# Designing a nanobody against acyl carrier protein

The target is an acyl carrier protein from Alphaproteobacteria.

Target sequence: MKPFFFEVVGAISQVLQLAEPPNWTEATRLEADLGMDSGLMLELIMQIEETIPRVVIDQATLSYDQFETVGSVCDFVCASQKQEAVA

Starting nanobody, numbered sequentially along the chain: QVQLVESGGGLVQAGGSLRLSCAASGFTSNLFMVAWYRQAPGKEREWVAAINWARGSTRYADSVKGRFTISRDNAKNTVYLQMNSLKPEDTAVYYCNVFQFRRNGPNESYWGQGTQVTVSA

The predicted pose of the binder on its target:
């Protein structure tokens, strides 16, 4: 599984207000399979920032196709990680 | 053309309250997020709270949960940040940010000039 898979699934589940754990894969499509529109994807961005540590969103480079699938969201989260300085 | 007008900052004693306003105009859709950020001298800018304009949902940083409330007034195109139980560590310049996420066309991000909030012990 890609890094952050469970965190991303959890964030999407919260946005969609699901009562039960989803059975999604990295290939699950946010719009086509889950019915997420631009407003819900914006909500997902907000949820990710609130719940996944060290995510720093670069608003200038954010693009709609980063939210095509669960897998592409995982890639986005991974790429958005601020490196933690360790002494 | 998008314009942001911030107001409501000032000096307040610890335990006090302030309400910040961010009046926004010039948007072509309601698919945007309004967020408050703050920056204290010598520190990185940090996210404080956000509201999804279309849906009305809100999110808060842990450091302000239970004390700050973000809200909107659709008729005035204005977002508010109600800040209660203020602490000296809340002292910062507070910035309003509007982010518009688009399927077709470029994303847009706009920042206000900031409003100073100072909380004395």
């Amino acid at each position: 599984m890609k890094p952050f898979f469970f965190e991303v699934v959890g964030a999407i589940s919260q946005v969609l207000q699901l009562a039960e754990p989803p059975n999604w894969t990295e290939a699950t499509r946010l719009e086509a399979d889950l019915g997420m529109d631009s407003g819900l994807m914006l909500e997902l961005i907000m949820q990710i920032e609130e719940t996944i540590p060290r995510v720093v969103i670069d608003q200038a480079t954010l693009s709609y196709d980063q939210f095509e699938t669960v897998g592409s969201v995982c890639d986005f989260v991974c790429a958005s990680q601020k490196q933690e300085a360790v002494a | 053309q998008v314009q942001l007008v911030e107001s409501g900052g000032g000096l307040v004693q610890a335990g006090g309250s302030l309400r910040l306003s961010c009046a926004a105009s010039g948007f072509t859709s309601n698919l945007f997020m309004v967020a408050w950020y703050r920056q204290a001298p010598g520190k990185e800018r940090e996210w404080v709270a956000a509201i999804n304009w279309a849906r009305g949902s809100t999110r808060y940083a842990d450091s302000v949960k239970g004390r700050f409330t973000i809200s909107r007034d659709n008729a005035k195109n204005t977002v508010y940040l109600q800040m209660n139980s203020l602490k000296p560590e809340d002292t910062a310049v507070y910035y309003c940010n509007v982010f518009q996420f688009r399927r077709n066309g470029p994303n847009e991000s706009y920042w206000g000039q900031g409003t100073q909030v100072t909380v004395s012990a």

All structures and binding outcomes here are computed predictions, not measurements.

## The CDR2 and CDR3 loops

Is Arg55→Leu in CDR2 predicted to strengthen binding, weaken it or change nothing? Essentially no change, so the starting design remains the reference, the best so far. Arginine only grazes the target's Gly39, Leu40 and Glu43. Leucine rests against Glu43, but a nonpolar group probably gains little beside an acid.

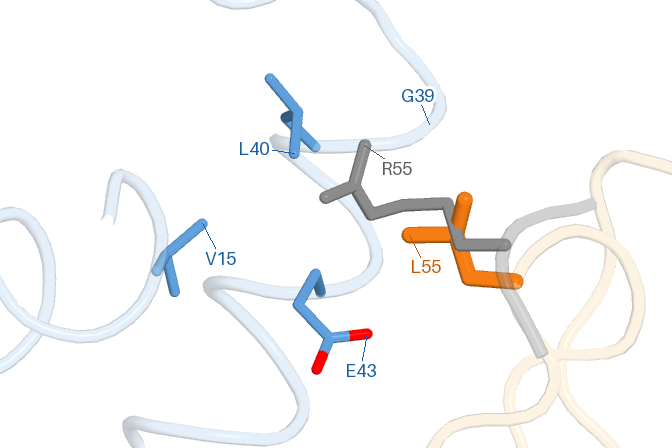
Arg55→Leu, with the old side chain gray, the new one orange, and target residues Val15, Gly39, Leu40 and Glu43 blue. The close-ups each come from a single predicted structure, whose polar contacts are dashed; only those that persist from model to model count as bonds in the text.

Does Arg103→Ile with Asn107→Lys in CDR3 make a stronger predicted binder than the reference? No, weaker. Arg103 forms a salt bridge with the target's Glu31 and lies against its Tyr64, while Asn107 hydrogen-bonds to the target backbone at Leu62. The variant cannot be placed reliably, and either edit could be responsible.

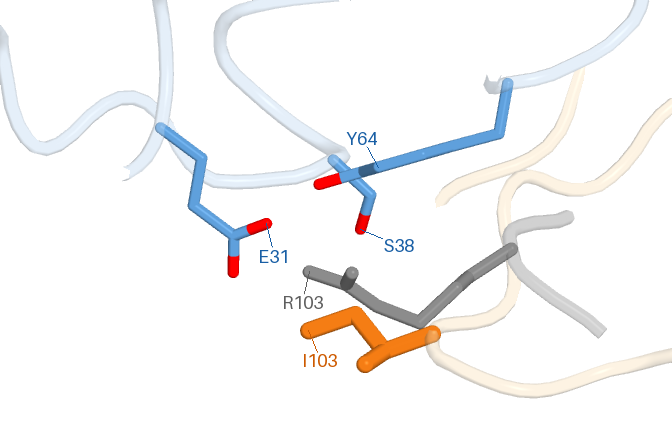
Arg103→Ile beside target residues Glu31, Ser38 and Tyr64.

Is Phe99→Asn with Asn107→Phe predicted to gain or lose affinity? Likely to lose it. Phe99 in CDR3 sits against the target's Leu42, Gln59 and Leu62. No dependable complex emerges, perhaps because asparagine covers those leucines poorly, or because phenylalanine cannot supply Asn107's hydrogen bond.

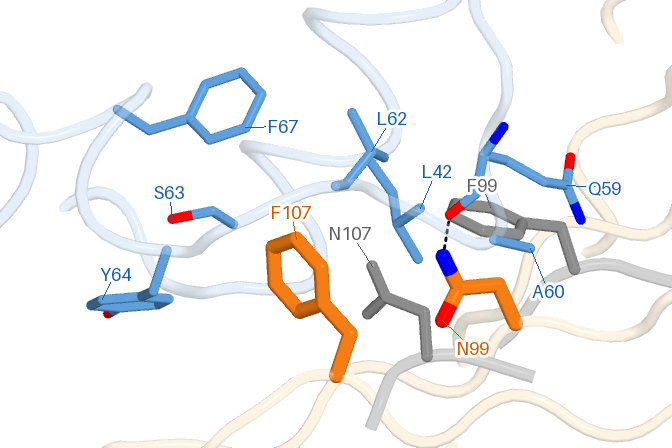
Phe99→Asn and Asn107→Phe near target residues Leu42, Gln59 and Leu62.

Is Phe101→Tyr predicted to be beneficial, detrimental or neutral? Strongly detrimental. This CDR3 ring nestles among the target's Met41, Leu42, Ile45, Leu62, Ser63, Tyr64 and Phe67. Adding just a hydroxyl leaves the binding mode uncertain, suggesting that this largely nonpolar pocket lacks room or a hydrogen-bond partner for it.

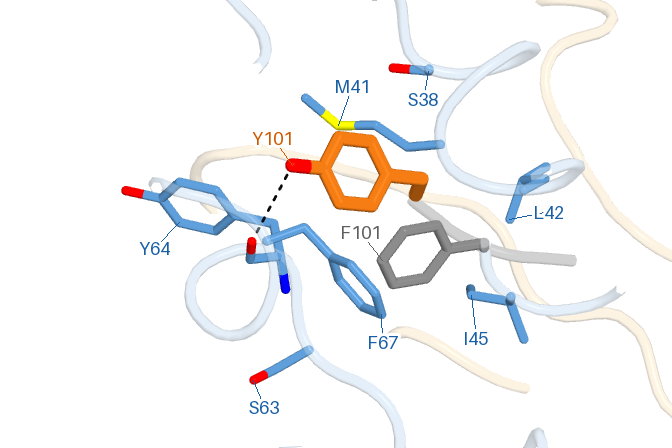
Phe101→Tyr among target residues Met41, Leu42, Ile45, Tyr64 and Phe67.

Does Phe99→Asn with Arg103→Phe give stronger, weaker or unchanged predicted binding? Much weaker, with no trustworthy placement. This step removes both the ring covering the target's Leu42 and Leu62 and the charge paired with its Glu31. Either loss could matter.

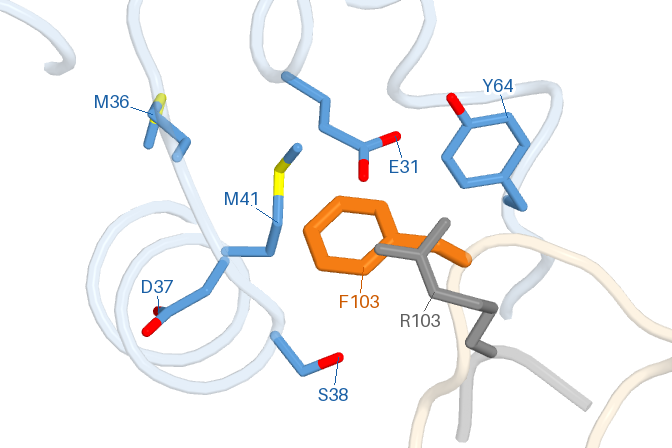
Arg103→Phe near target residues Glu31, Asp37 and Tyr64.

Is Ser57→Tyr with Arg103→Phe expected to bind more tightly than the reference? No, far more weakly. Ser57 in CDR2 hydrogen-bonds to the target's Glu43, where tyrosine may be too bulky, and phenylalanine cannot keep Arg103's salt bridge. The model is too uncertain to show new contacts.

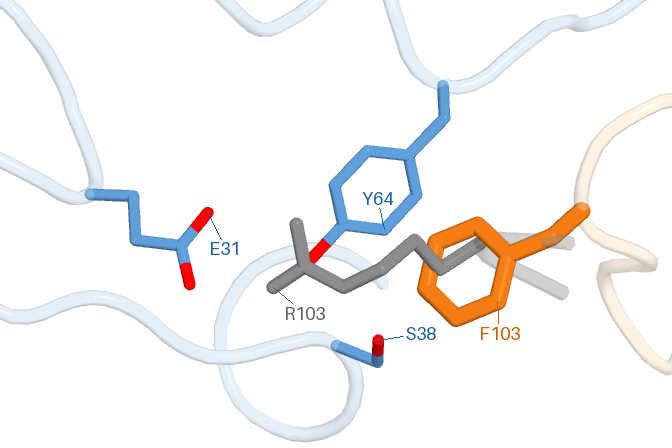
Arg103→Phe, with the variant laid onto the earlier design's pose, near target residues Glu31, Ser38 and Tyr64.

## CDR1 and the surface around the target's Leu42 and Met46

Is Met33→Ile in CDR1 predicted to gain or lose affinity? Likely to gain it, and this variant becomes the reference. Methionine contacts the target's Met46, whereas isoleucine reaches its Leu42 too, so the branched shape may fit this nonpolar patch better. The binder's Phe99 gives up its own Leu42 contact, while its Phe101 gains a backbone hydrogen bond to the target's Tyr64.

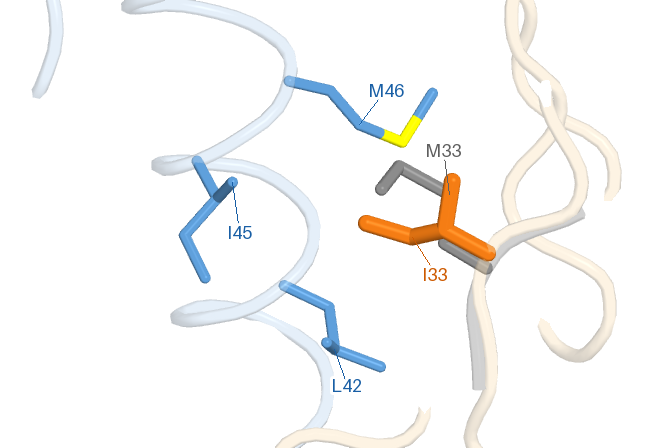
Met33→Ile beside target residues Leu42, Ile45 and Met46.

Does the prediction make Leu31→Gly helpful, harmful or neutral? Very harmful. This CDR1 leucine only brushes the target's Gly39 and Leu42, and glycine holds no lasting contact. Elsewhere, hydrogen bonds from the binder's Phe101 and Ser109 to the target's Tyr64 and Gln59 disappear, so the cost may be indirect, through a looser loop.

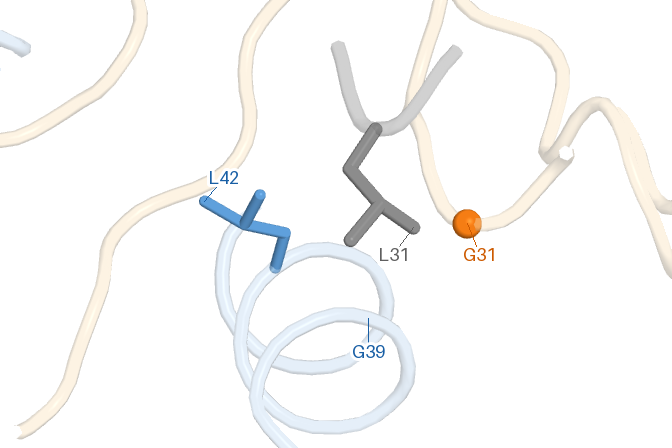
Leu31→Gly near target residues Gly39 and Leu42.

Is Arg59→Gln with Phe99→Ser predicted to bind more strongly, more weakly or about the same? Much more weakly, and its placement is unresolved. Arg59 in CDR2 forms salt bridges with the target's Glu43 and Glu50, which neutral glutamine cannot do. Serine also lacks the ring that meets the target's Gln59 and Leu62.

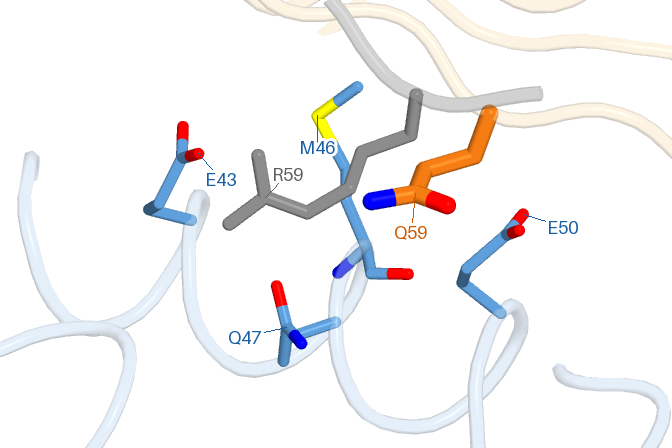
Arg59→Gln near target residues Glu43, Met46, Gln47 and Glu50.

Is Ile33→Tyr with Phe99→Ser a stronger predicted binder than the reference? No, far weaker, with no reliable complex. Tyrosine may crowd the target's Leu42 and Met46, where isoleucine fits, while serine may leave a gap over its Leu62.

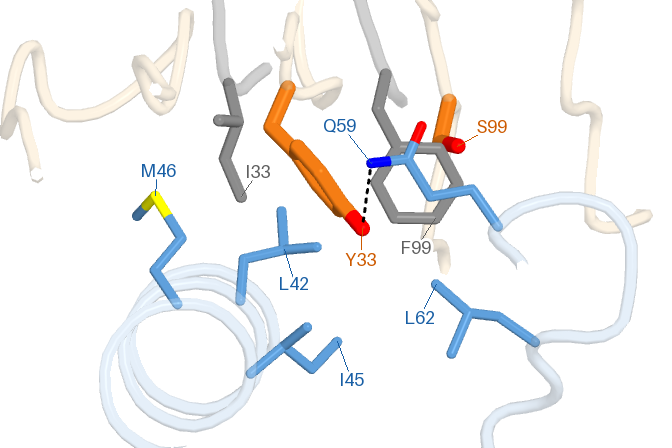
Ile33→Tyr and Phe99→Ser near target residues Leu42, Met46, Gln59 and Leu62.

Is affinity expected to rise or fall with Arg59→Val and Phe101→Tyr? Likely to fall sharply, and no clear binding mode appears. Valine cannot pair with the target's Glu43 and Glu50 as arginine does. However, the tyrosine edit is already damaging alone in an earlier step, so valine's share is unknown.

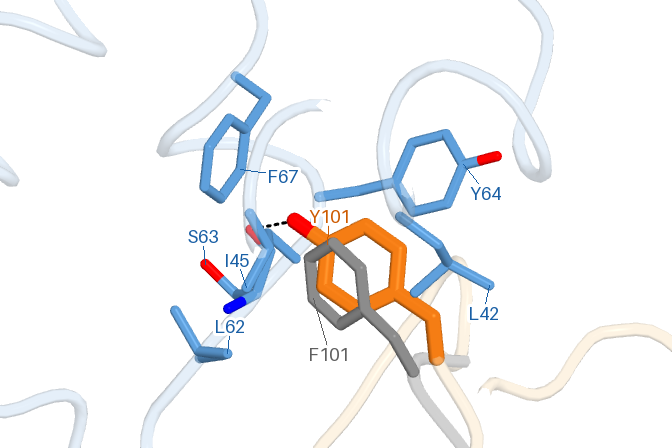
Phe101→Tyr among target residues Leu42, Ile45, Leu62, Tyr64 and Phe67.

Is the computed effect of Phe32→Arg with Ile33→Asn beneficial, detrimental or neutral? Severely detrimental. Phe32 skims the target's Leu42, and Ile33 presses on that leucine and the target's Met46. The variant's position is uncertain, plausibly because two polar side chains replace nonpolar ones beside a greasy surface.

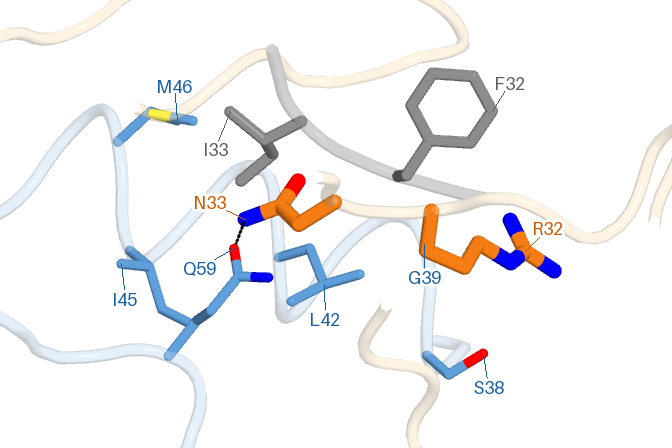
Phe32→Arg and Ile33→Asn near target residues Gly39, Leu42 and Met46.

## The loops facing the target's Gly39, Glu43 and Glu31

Does Leu31→Gly with Asn52→Ala strengthen, weaken or preserve predicted binding? It strengthens it greatly, and both edits enter the reference. Gly31 makes only glancing contact. In CDR2, Ala52 trades asparagine's hydrogen bond to the target's Glu43 for close packing, while still touching its Met46. The binder's Ala54 now meets the target's Gly39 and Glu43, and the backbone of the binder's Arg55 bonds to that glutamate. Two framework salt bridges and the hydrogen bond from the binder's Asn97 are lost.

Since Leu31→Gly alone is harmful, Ala52 makes the difference in this pairing, perhaps by letting CDR2 settle closer. Whether it would help without Gly31 is untested.

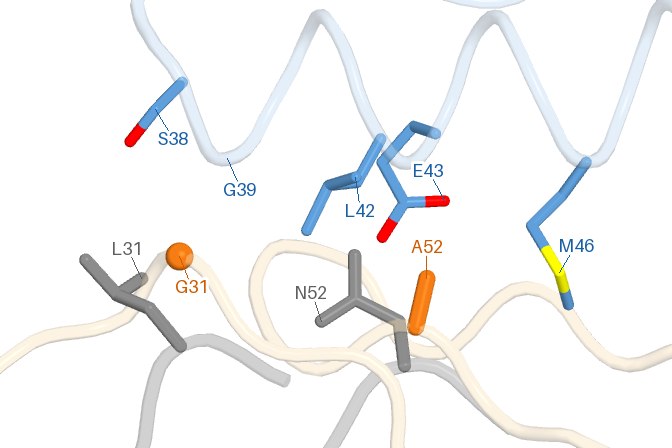
Leu31→Gly and Asn52→Ala near target residues Gly39, Leu42, Glu43 and Met46.

Is Ser57→Gly with Arg103→Gly predicted to bind better than this new reference? No, much worse. Gly57 keeps a backbone hydrogen bond to the target's Glu43 but loses the side-chain one, and Gly103 lets go of the target's Glu31 and Tyr64. New contacts with its Asp58 and Gln59 apparently do not compensate.

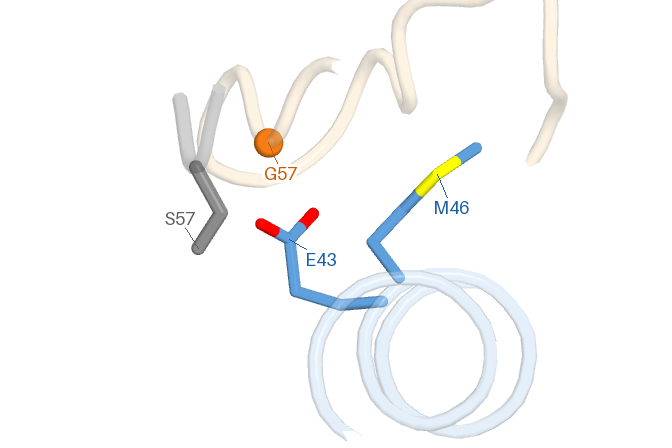
Ser57→Gly beside target residues Glu43 and Met46.

Is Phe32→Ser with Ala54→Ser expected to gain or lose affinity? Likely to gain, and both edits are carried forward. Like the residues they replace, Ser32 grazes the target's Leu42 and Ser54 lies against its Gly39 and Glu43. These unchanged contacts do not explain the gain.

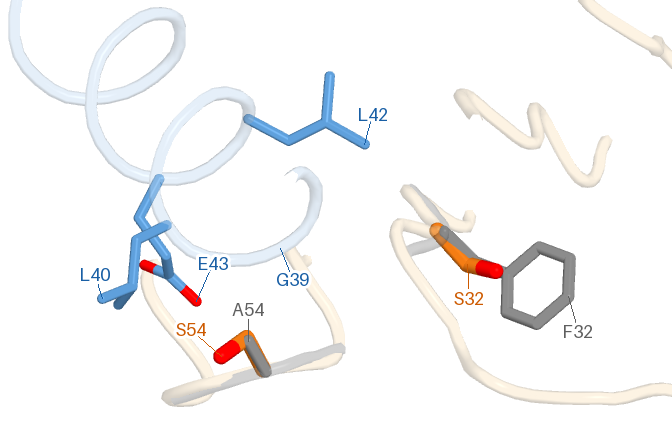
Phe32→Ser and Ala54→Ser near target residues Gly39, Leu40, Leu42 and Glu43.

Is Arg103→Tyr expected to help, hurt or make no difference? To hurt badly. Tyrosine still leans on the target's Tyr64 but loses the salt bridge to its Glu31, and the binder's Arg55, Arg59 and Phe99 also shed contacts. Packing alone seems unable to replace the positive charge.

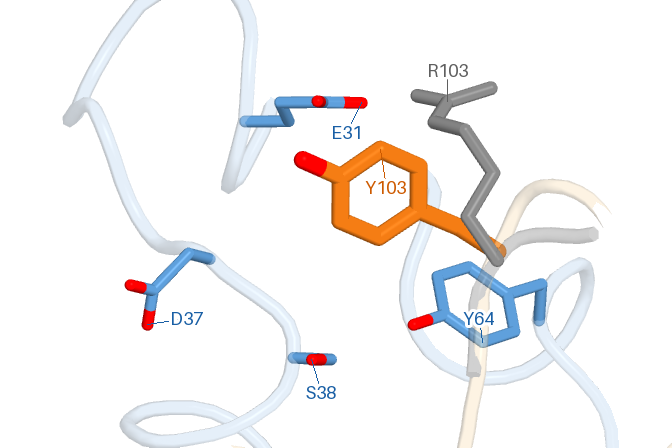
Arg103→Tyr near target residues Glu31, Asp37, Ser38 and Tyr64.

Does Gly31→Thr give a stronger, weaker or equivalent predicted binder? A much weaker one. Both residues lightly touch the target's Ser38, Gly39 and Leu42, although the binder's Arg55 stops resting on the target's Gln17. The contacts explain little; the loop may now need a shape that glycine adopts more easily.

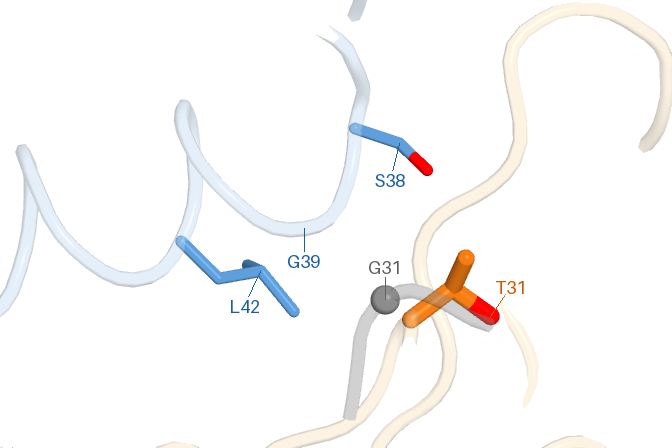
Gly31→Thr near target residues Ser38, Gly39 and Leu42.

Is Arg102→Asn with Arg103→Gly a stronger predicted binder than the reference? No, far weaker. Asn102 loses arginine's faint contact with the target's Ser38 and Tyr64, while Gly103 forfeits the salt bridge and scarcely reaches that tyrosine. The binder's Ala50 and Arg55 lose contacts too. This fits a need for Arg103, though the step does not separate the edits.

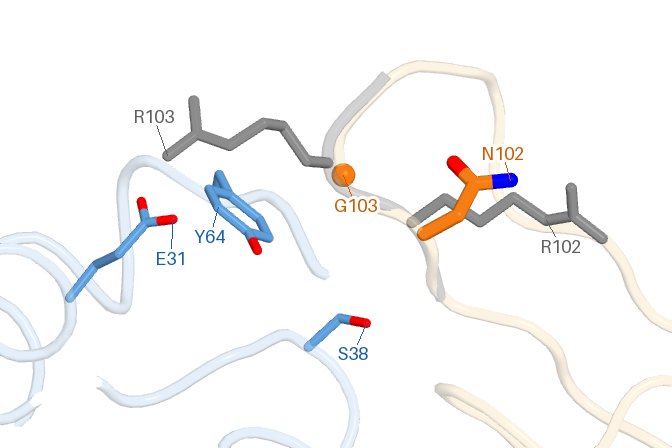
Arg102→Asn and Arg103→Gly near target residues Glu31, Ser38 and Tyr64.

## The whole interface

The best design carries Leu31→Gly, Phe32→Ser, Met33→Ile, Asn52→Ala and Ala54→Ser. It is predicted to bind far better than the start, with a confidently modelled interface.

Final sequence: QVQLVESGGGLVQAGGSLRLSCAASGFTSNGSIVAWYRQAPGKEREWVAAIAWSRGSTRYADSVKGRFTISRDNAKNTVYLQMNSLKPEDTAVYYCNVFQFRRNGPNESYWGQGTQVTVSA

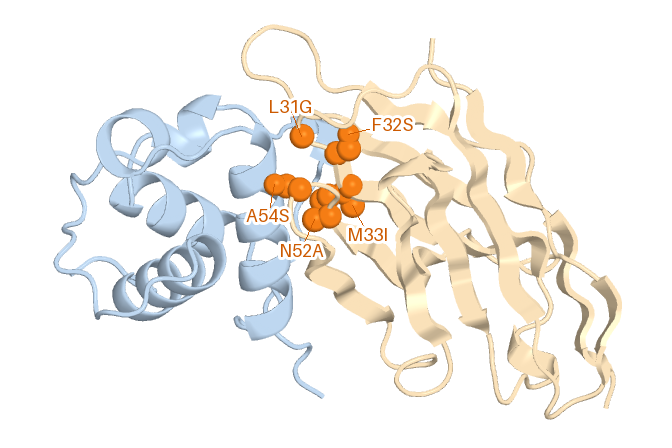
The final complex, with the target pale blue, the binder pale orange and side chains that differ from the start as orange spheres.

What does this target want from a binder? The predictions favor a nonpolar core: Phe101 in the pocket lined by the target's Met41, Leu42, Leu62, Tyr64 and Phe67, Ile33 on its Leu42 and Met46, and probably Phe99 alongside. Around that core they favor positive charge, with Arg103 facing the target's Glu31 and Arg59 its Glu49 and Glu50. Near the target's Glu43, they favor the small CDR2 residues Ala52, Ser54 and Ser57, accompanied by Gly31 and Ser32 in CDR1. Binder positions 32, 54, 57, 59 and 99 change only in pairs, so their individual roles are less certain.

The predictions argue against adding a hydroxyl to Phe101, removing the charge at position 103, or putting threonine at 31 in the final setting. Combinations that put polar residues at 33 or 99 also fare poorly.